The target is a bacterial HTH hxlR-type domain-containing protein, possibly a single domain of it, with the sequence: MKKTKDNLRSHCPVNYGLEAFGDRWALLILRDIVFRGKHSYGEFLRSEEGFSTNILASRLDHLVETGILRREEHETDGRKESYWLTEKGLDLIPVLFEMILWSAKYDSQSEAKRIMRLVELIRDDNRSISQKVMEQVKRGEAIVAEYLS

The starting binder is an antibody Fv with the sequence: VH: DVQLQESGPSLVKPSQTLSLTCSVTGDLVTNRAWSWIRKFPGNRLEYMGYVAYIEENYYNPSLKSRISITRDTSKNQYYLDLNSVTTEDTATYYCANRLGTYWGQGTLVTVSA VL: DIVLTQSPATLSVTPGNSVSLSCRASQSVNFFLHWYQQKSHESPRLLIKFANIRVSGIPSRFSGSGSGTDFTLSINSVETEDFGMYFCQQSLLTFATFGGGTKLEIK

Co-folded model of the target and the binder:
């Protein structure tokens, strides 16, 4: 039986999102799944922002607990466990894309130049681009950045 | 409702520069990437290039030494300049947004002496 | 550079019948393939974007499928207003290209 206890600070839609992915790390895990095709703990650990092992483990557990990720166990090596976006998690792809647009507008040193064409396409039609990316990610694929140079 | 309208000469002499204007209403010229496309006699379409917001402008390699696409935010317009035209540049010229959801009516430009 | 080959060049059909138009890319364009209709004396009209997303206002008899190198535009129960040219266009790389077109005409 699923517990009905509510431990959110409030059910404000903004607060719901903050409690699910409002830390410094959760959306970077989503970025790595979507753009880099990463699915394992070891792959995430090599992120350029530099996760500590404790932070990464905690964030992956949180994302699984909130239903954004599902975990697939590896039979013989726990470090080979893989993490995948659920339907709830896939619905965050358009949100990630809007964050990219906002950041590209205000950060004069933005790395958006490496995905400039994708950024322009998202600005023109986020709904369509996110739909196609969600379909690809659902199939275990990642959008490959060199296609967008 | 976004609307695009091409304007400029209908006749240009060889070796001259073809200059066209696209007037944009219902959206800001800074909000989208805007393109020029032409249709040759015989129904062949050619994508000429676009002016973008964040990325650099794109120009078709076959035209890149001759083409410039620019915009003017105060007039809400963008422009095509095609240098050193020949009779092979005779075509109907269209302005459109990059995704191709909005198109102008097209303007026929004839290059002849 | 990416070449788009459309086939057939001309397709004759009786209204009410269904047709499929082919577009093949010389290398993968992922889902960055779009379909346009152009009737005589009109501007091109975007029908399908990103392989299979129908543009708002386009009748449901139009559908797109495929990914990578092989793409299909399907028109279920062709109507008299559907006759004209159909073009595919790729937008994967910085250099966008059009296919040579398929003319859909009354049989």
């Amino acid at each position: 039986m699923k517990k009905t206890k509510d431990n959110l600070r409030s059910h404000c839609p903004v607060n719901y999102g903050l409690e699910a992915f409002g830390d410094r790390w959760a959306l970077l895990i989503l970025r790595d799944i979507v753009f880099r095709g990463k699915h394992s703990y070891g792959e995430f650990l090599r992120s350029e922002e530099g996760f500590s092992t404790n932070i990464l483990a905690s964030r992956l557990d949180h994302l699984v607990e909130t239903g954004i990720l599902r975990r697939e166990e590896h039979e013989t090596d726990g470090r080979k466990e893989s993490y995948w976006l659920t339907e709830k998690g896939l619905d965050l792809i358009p949100v990630l894309f809007e964050m990219i647009l906002w950041s590209a507008k205000y950060d004069s040193q933005s790395e958006a130049k490496r995905i400039m064409r994708l950024v322009e396409l998202i600005r023109d039609d986020n709904r369509s681009i996110s739909q196609k990316v969600m379909e690809q990610v659902k199939r275990g694929e990642a959008i490959v950045a060199e296609y967008l140079s | 409702d976004v609307q695009l309208q091409e304007s400029g000469p209908s006749l240009v002499k060889p070796s001259q520069t073809l200059s066209l204007t696209c007037s944009v209403t219902g959206d800001l010229v800074t909000n989208r990437a805007w393109s020029w496309i032409r249709k040759f006699p015989g129904n062949r379409l050619e994508y000429m290039g676009y002016v973008a917001y964040i990325e650099e402008n794109y120009y078709n390699p076959s035209l890149k030494s001759r083409i410039s696409i620019t915009r003017d935010t105060s007039k809400n317009q963008y422009y095509l300049d095609l240098n050193s035209v020949t009779t092979e540049d005779t075509a109907t010229y269209y302005c459109a947004n990059r995704l191709g959801t909005y198109w102008g009516q097209g303007t026929l430009v004839t290059v002849s002496a | 550079d990416i070449v788009l080959t459309q086939s057939p060049a001309t397709l004759s059909v009786t209204p009410g019948n269904s047709v499929s138009l082919s577009c093949r890319a010389s290398q993968s364009v992922n889902f960055f393939l779009h379909w346009y209709q152009q009737k005589s004396h009109e501007s091109p009209r975007l029908l399908i974007k990103f392989a299979n997303i129908r543009v708002s206002g386009i009748p449901s008899r139009f559908s797109g499928s495929g990914s990578g190198t092989d793409f299909t535009l399907s028109i279920n129960s062709v109507e008299t207003e559907d006759f004209g040219m159909y073009f595919c266009q790729q937008s994967l790389l910085t250099f966008a290209t059009f296919g040579g077109g398929t003319k859909l005409e009354i049989k």

The site lies in the target's largely helical C-terminal region. The heavy chain initially meets M116, L121, R123, D124 and D125, while the light chain reaches R117, the stretch from L121 to Q136, and Y147. Binder residues are labelled heavy or light and numbered sequentially along each chain; unlabelled residues belong to the target. All structures and outcomes here are computed, and none has been tested experimentally.

## Trial 1

When heavy Y53Q and light F50S are combined, predicted binding becomes far worse. Heavy Y53 originally rests against R123, and light F50 against S128, I129 and K132. With both rings replaced by smaller polar groups, no reliable pose emerges. Lost packing is a plausible cause, though the two effects cannot be separated. The starting sequence remains the working design.

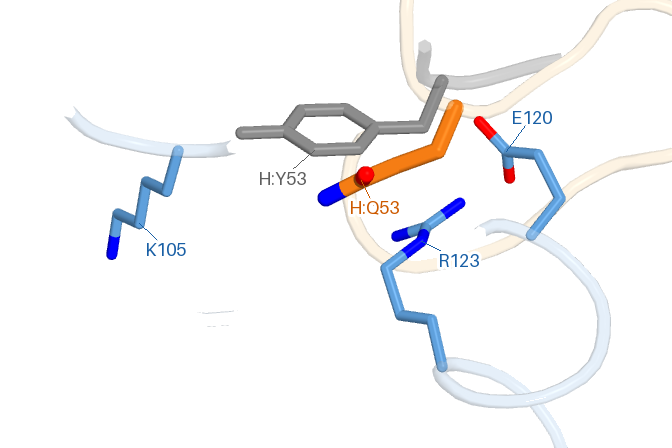
Heavy Y53Q, overlaid on the earlier pose near K105, E120 and R123, with the old side chain gray, the new orange and target residues blue. Throughout, dashed lines are the polar contacts of just the one model drawn; only those that persist from model to model count as bonds in the text.

## Trial 2

On this prediction, light L93S would strengthen binding. The leucine's backbone hydrogen bond to R117 gives way to a glancing contact, which does not explain the gain. The benefit may be indirect, as light F31 now reaches I129, heavy E56 meets K113, and heavy Y53 hydrogen-bonds to the L101 backbone. The substitution enters the working design.

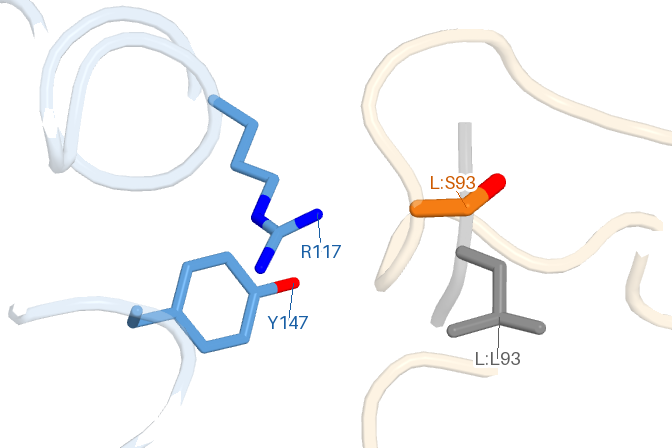
Light L93S beside R117 and Y147.

## Trial 3

Light N30S is predicted to leave binding about the same. The shorter serine loses the hydrogen bond to Q136 and only grazes that residue and V144, suggesting that the bond is dispensable here. The asparagine stays.

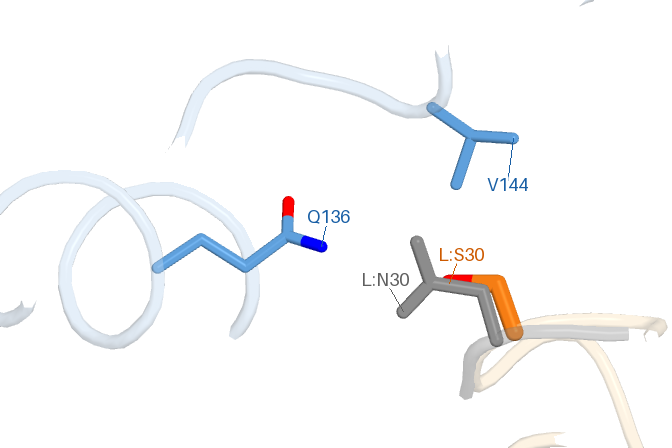
Light N30S beside Q136 and V144.

## Trial 4

With light T94K, modelled binding gets better. Threonine scarcely reaches R117, whereas lysine lies against it. Both lysine and arginine are positive, but their long hydrocarbon stems can pack together, which may account for the gain. Heavy Y53 also settles against M116 and E120, although other heavy-chain contacts with E120 and R123 lapse. The lysine is carried forward.

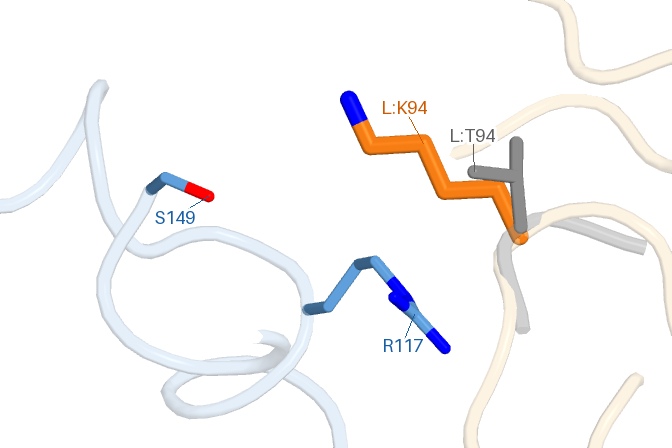
Light T94K near R117 and S149, with the old binder overlaid on the new pose.

## Trial 5

Together, heavy I54T and light S91E would make binding much weaker, according to the prediction. The small polar threonine abandons isoleucine's packing on M116. The glutamate forms a salt bridge with R117, but the backbone hydrogen bond from light 91 to Y147 disappears. The pose shifts, breaking the salt bridge between heavy R98 and E120. One attractive new charge pair evidently need not improve the whole interface, and neither substitution is kept.

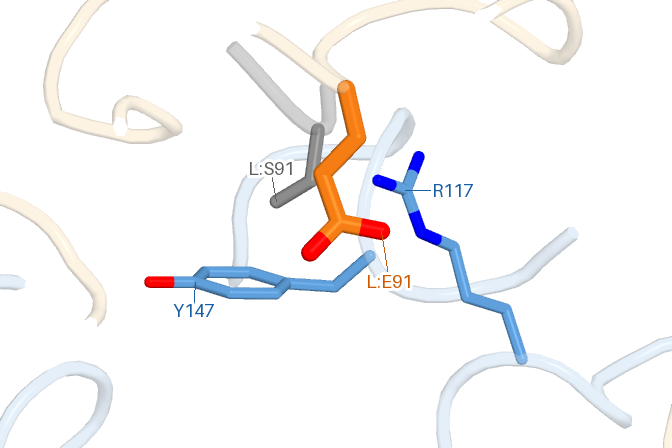
Light S91E beside R117 and Y147.

## Trial 6

The pairing of heavy Y53F and light N30S is expected to reduce binding. Without its hydroxyl, the heavy-chain ring loses its contacts with E120 and lies among L101, M116, V119 and R123. The serine again gives up the bond to Q136, along with packing on V144. Light N30S was tolerated alone, but in an earlier design, so the cause remains uncertain. Both are set aside.

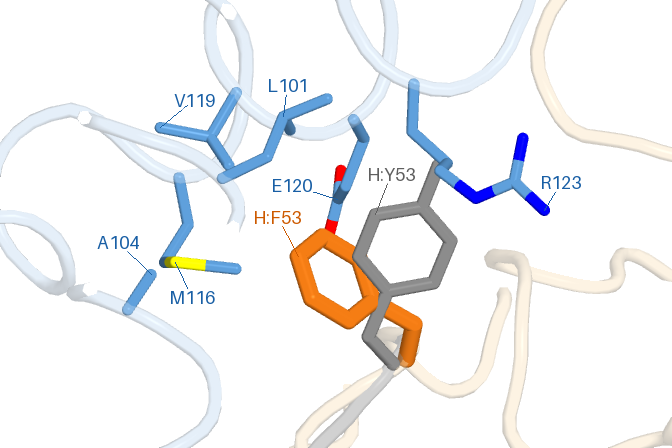
Heavy Y53F among L101, A104, M116, V119, E120 and R123, with the old binder overlaid on the new pose.

## Trial 7

When light S93L restores the original leucine, predicted binding falls sharply. In the current design the serine's backbone hydrogen-bonds to R117, whereas leucine only brushes R117, E146 and Y147. Light S91 also loses its bond to Y147, and light N30 its hold on Q136 and V144. Read with trial 2, this suggests that a small residue lets the CDR-L3 loop seat better. Serine is retained.

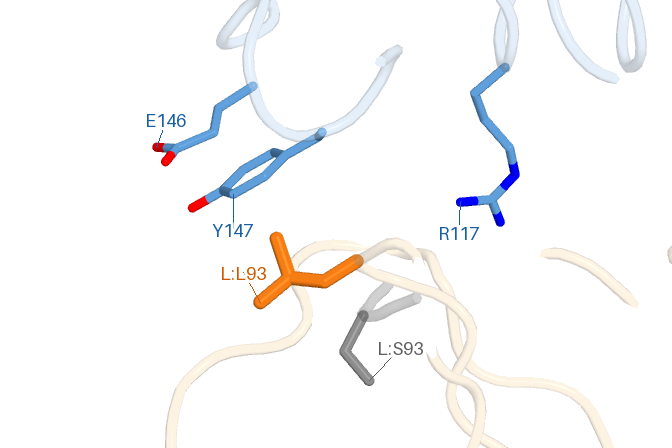
Light S93L near R117, E146 and Y147.

## Trial 8

On this prediction, light F31Y with light F50I would greatly weaken binding. Light F31 covers I129, K132 and Q136, while light F50 covers L121, S128 and K132. Adding a hydroxyl to one ring and exchanging the other for a branched chain leaves no dependable pose. Either change could spoil the fit around K132, and both are discarded.

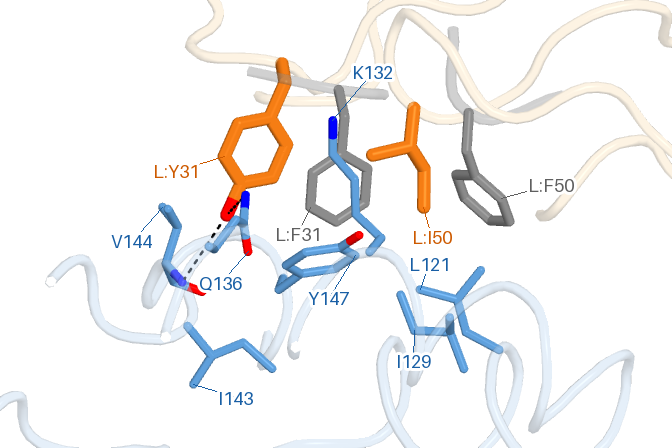
Light F50I and light F31Y among L121, I129, K132, Q136, I143, V144 and Y147.

## Trial 9

Light F31L alone is predicted to reduce binding severely. Leucine is still hydrophobic, yet the complex cannot be placed with confidence. The surface formed by I129, K132 and Q136 appears to need the breadth of a flat ring, so phenylalanine stays.

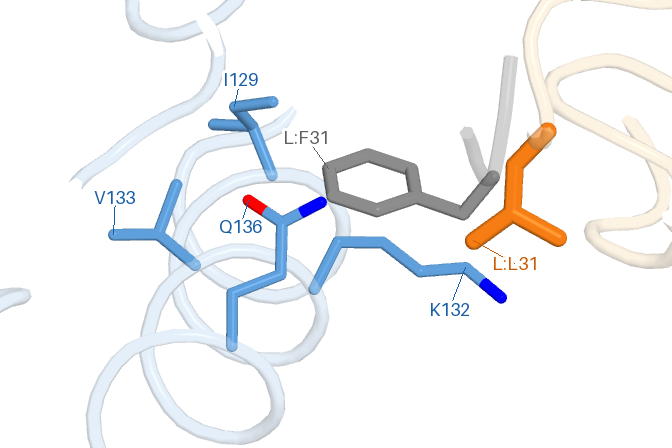
Light F31L near I129, K132, V133 and Q136.

## Trial 10

With heavy L99M, computed binding stays roughly where it was. Methionine preserves the packing on D124 and extends to L121. The added contact brings no clear benefit, suggesting some latitude between these similarly sized nonpolar residues. The working design keeps leucine.

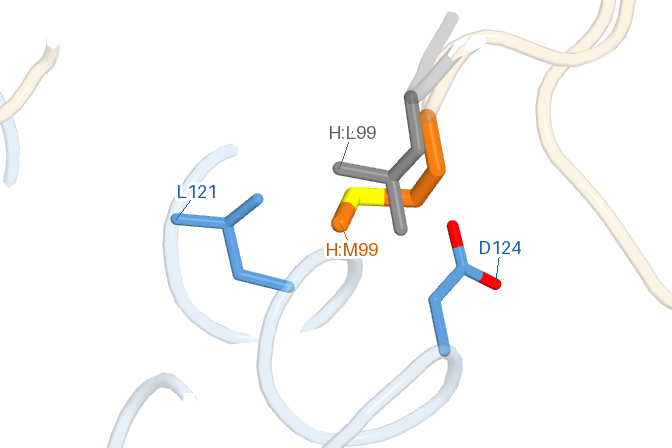
Heavy L99M beside L121 and D124.

## Trial 11

Light F50R would make binding far weaker in the model. The ring that lay across L121, S128 and K132 is gone, and no credible pose is found. A positive charge near K132 may contribute, but the variants carrying serine or isoleucine here also lacked a pose, making loss of the ring the simpler shared explanation. Phenylalanine remains.

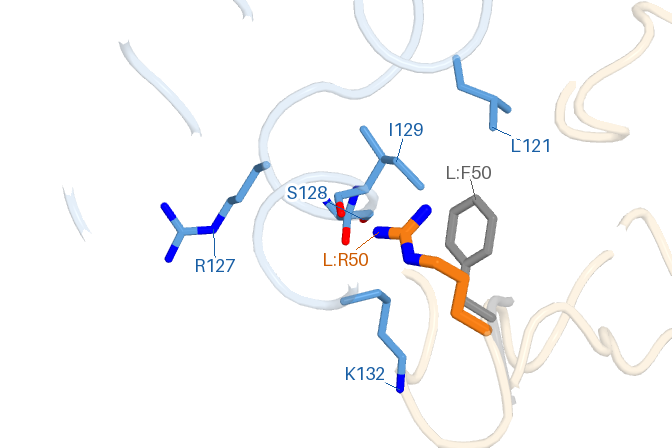
Light F50R, overlaid on the earlier pose near L121, R127, S128, I129 and K132.

## Trial 12

Heavy R98K has little predicted effect on binding. Lysine maintains arginine's salt bridge with E120, although it also sits near the like charge of R117. Either basic residue seems adequate, and the working design is unchanged.

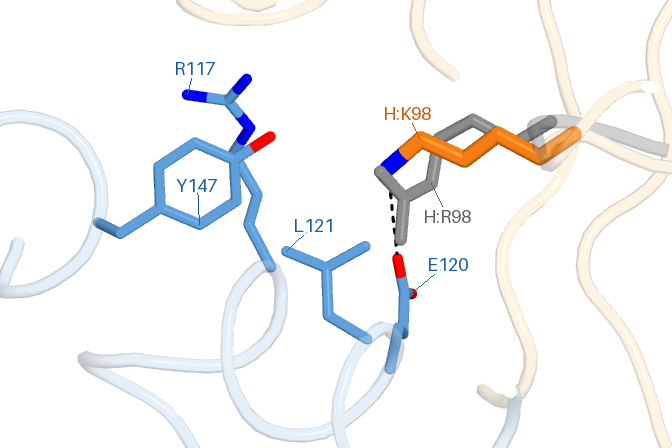
Heavy R98K among R117, E120, L121 and Y147.

## Trial 13

When light K94S is introduced, predicted binding gets worse. Serine still touches R117, so the local contact alone does not explain the decline. Further away, light F31 leaves I129, light N30 leaves V144 and heavy Y53 leaves M116, while some new contacts form. Since lysine outperforms both serine and threonine, its length may help position the binder. It is retained.

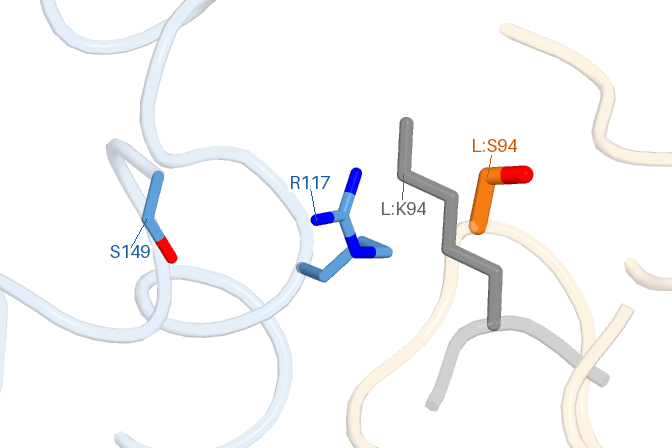
Light K94S near R117 and S149.

## Trial 14

On this prediction, light K49S combined with light L92Y would weaken binding substantially. Serine cannot reproduce the framework lysine's salt bridge with D125 or its hydrogen bond to S128. The bulkier tyrosine keeps the backbone bond to R117 but loses leucine's packing on V144, E146 and Y147. Either loss could matter, and neither substitution is adopted.

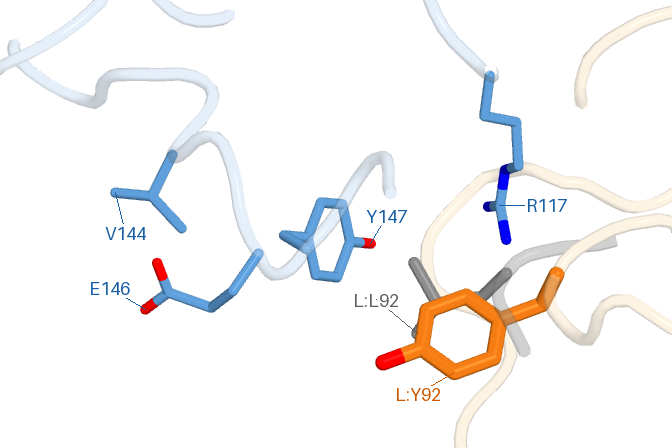
Light L92Y near R117, V144, E146 and Y147.

## Trial 15

Heavy A33G together with heavy I54Y is predicted to enhance binding. Glycine, like alanine, makes only marginal contact with E120, while tyrosine extends isoleucine's packing on M116 to include E120. Heavy Y50 gains a hydrogen bond to E120, heavy Y58 meets R117, and heavy N31 recovers its backbone bond to R123. The ring may cover the helix better, and glycine may make room, but their contributions are not isolated. Both join the working design.

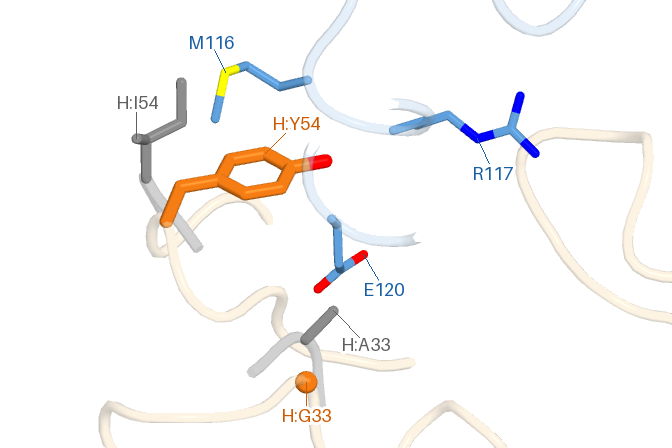
Heavy I54Y and heavy A33G near M116, R117 and E120.

## Trial 16

With heavy Y53F on its own, modelled binding is essentially unchanged. Phenylalanine keeps the packing on E120 and R123 and the backbone bond to E120, and adds contact with M116. The hydroxyl thus seems unnecessary in this setting, unlike what trial 6 might have suggested. With no clear gain, tyrosine stays.

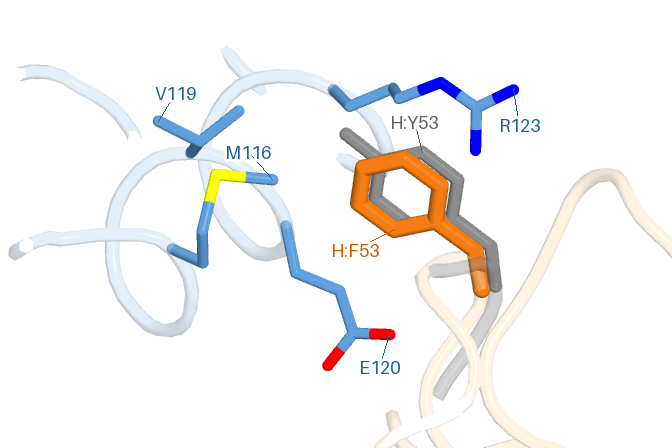
Heavy Y53F among M116, V119, E120 and R123.

## Trial 17

Heavy Y50F with light L92K would leave predicted binding much weaker. Removing the hydroxyl eliminates the hydrogen bond to E120, and heavy Y54 and heavy Y58 lose contact with E120 and R117, respectively. The lysine still meets R117 and E146 but no longer packs on Y147. A new salt bridge between heavy R32 and D124 apparently cannot compensate. The individual effects are unresolved, and the pair is not retained.

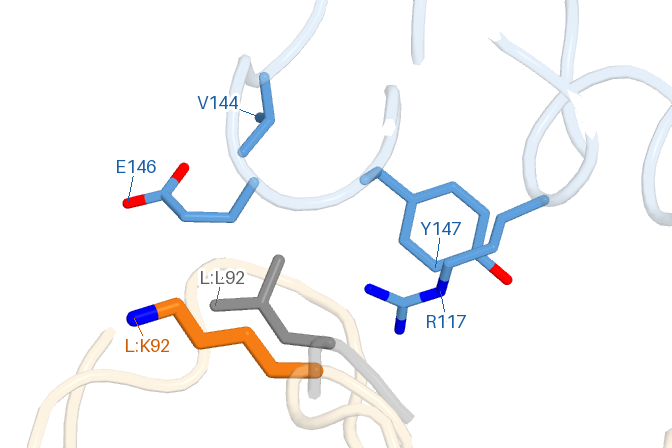
Light L92K near R117, V144, E146 and Y147.

## The resulting design

The best design, from trial 15, carries light L93S, light T94K, heavy A33G and heavy I54Y. It has a confidently modelled interface and is predicted to bind far better than the start. Its sequence is: VH: DVQLQESGPSLVKPSQTLSLTCSVTGDLVTNRGWSWIRKFPGNRLEYMGYVAYYEENYYNPSLKSRISITRDTSKNQYYLDLNSVTTEDTATYYCANRLGTYWGQGTLVTVSA VL: DIVLTQSPATLSVTPGNSVSLSCRASQSVNFFLHWYQQKSHESPRLLIKFANIRVSGIPSRFSGSGSGTDFTLSINSVETEDFGMYFCQQSLSKFATFGGGTKLEIK

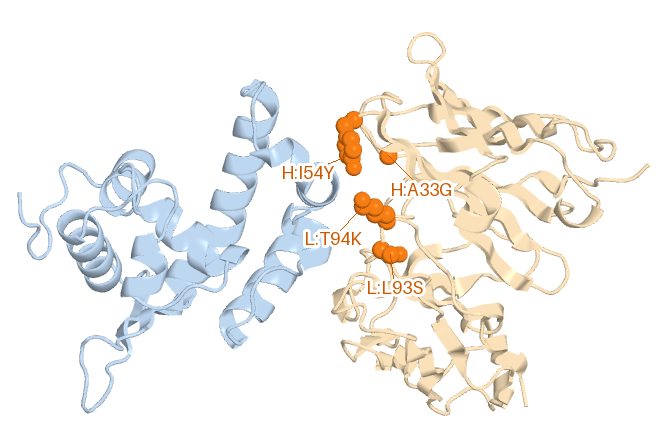
The final complex, with the target pale blue, the binder pale orange and the substituted side chains as orange spheres.

The predictions favor phenylalanine at light 31 and light 50, covering the helix around I129 and K132; leucine at the former and arginine at the latter are to be avoided. Near R117, where the CDR-L3 backbone supplies hydrogen bonds, they favor a small serine at light 93 over leucine, and a long lysine at light 94 over short polar residues.

Around M116, E120 and R123, they favor an aromatic heavy-chain surface, with tyrosine or phenylalanine at heavy 53 and tyrosine at heavy 54 accompanied by glycine at heavy 33. Paired substitutions argue more tentatively for preserving the hydroxyl of heavy Y50, the charge of light K49 opposite D125, and light S91 and light L92 beside Y147. Conservative changes at heavy 98, heavy 99 and light 30 are individually tolerated. Overall, the modelled target favors close packing across its helices, and a new salt bridge does not appear to repay the loss of that fit.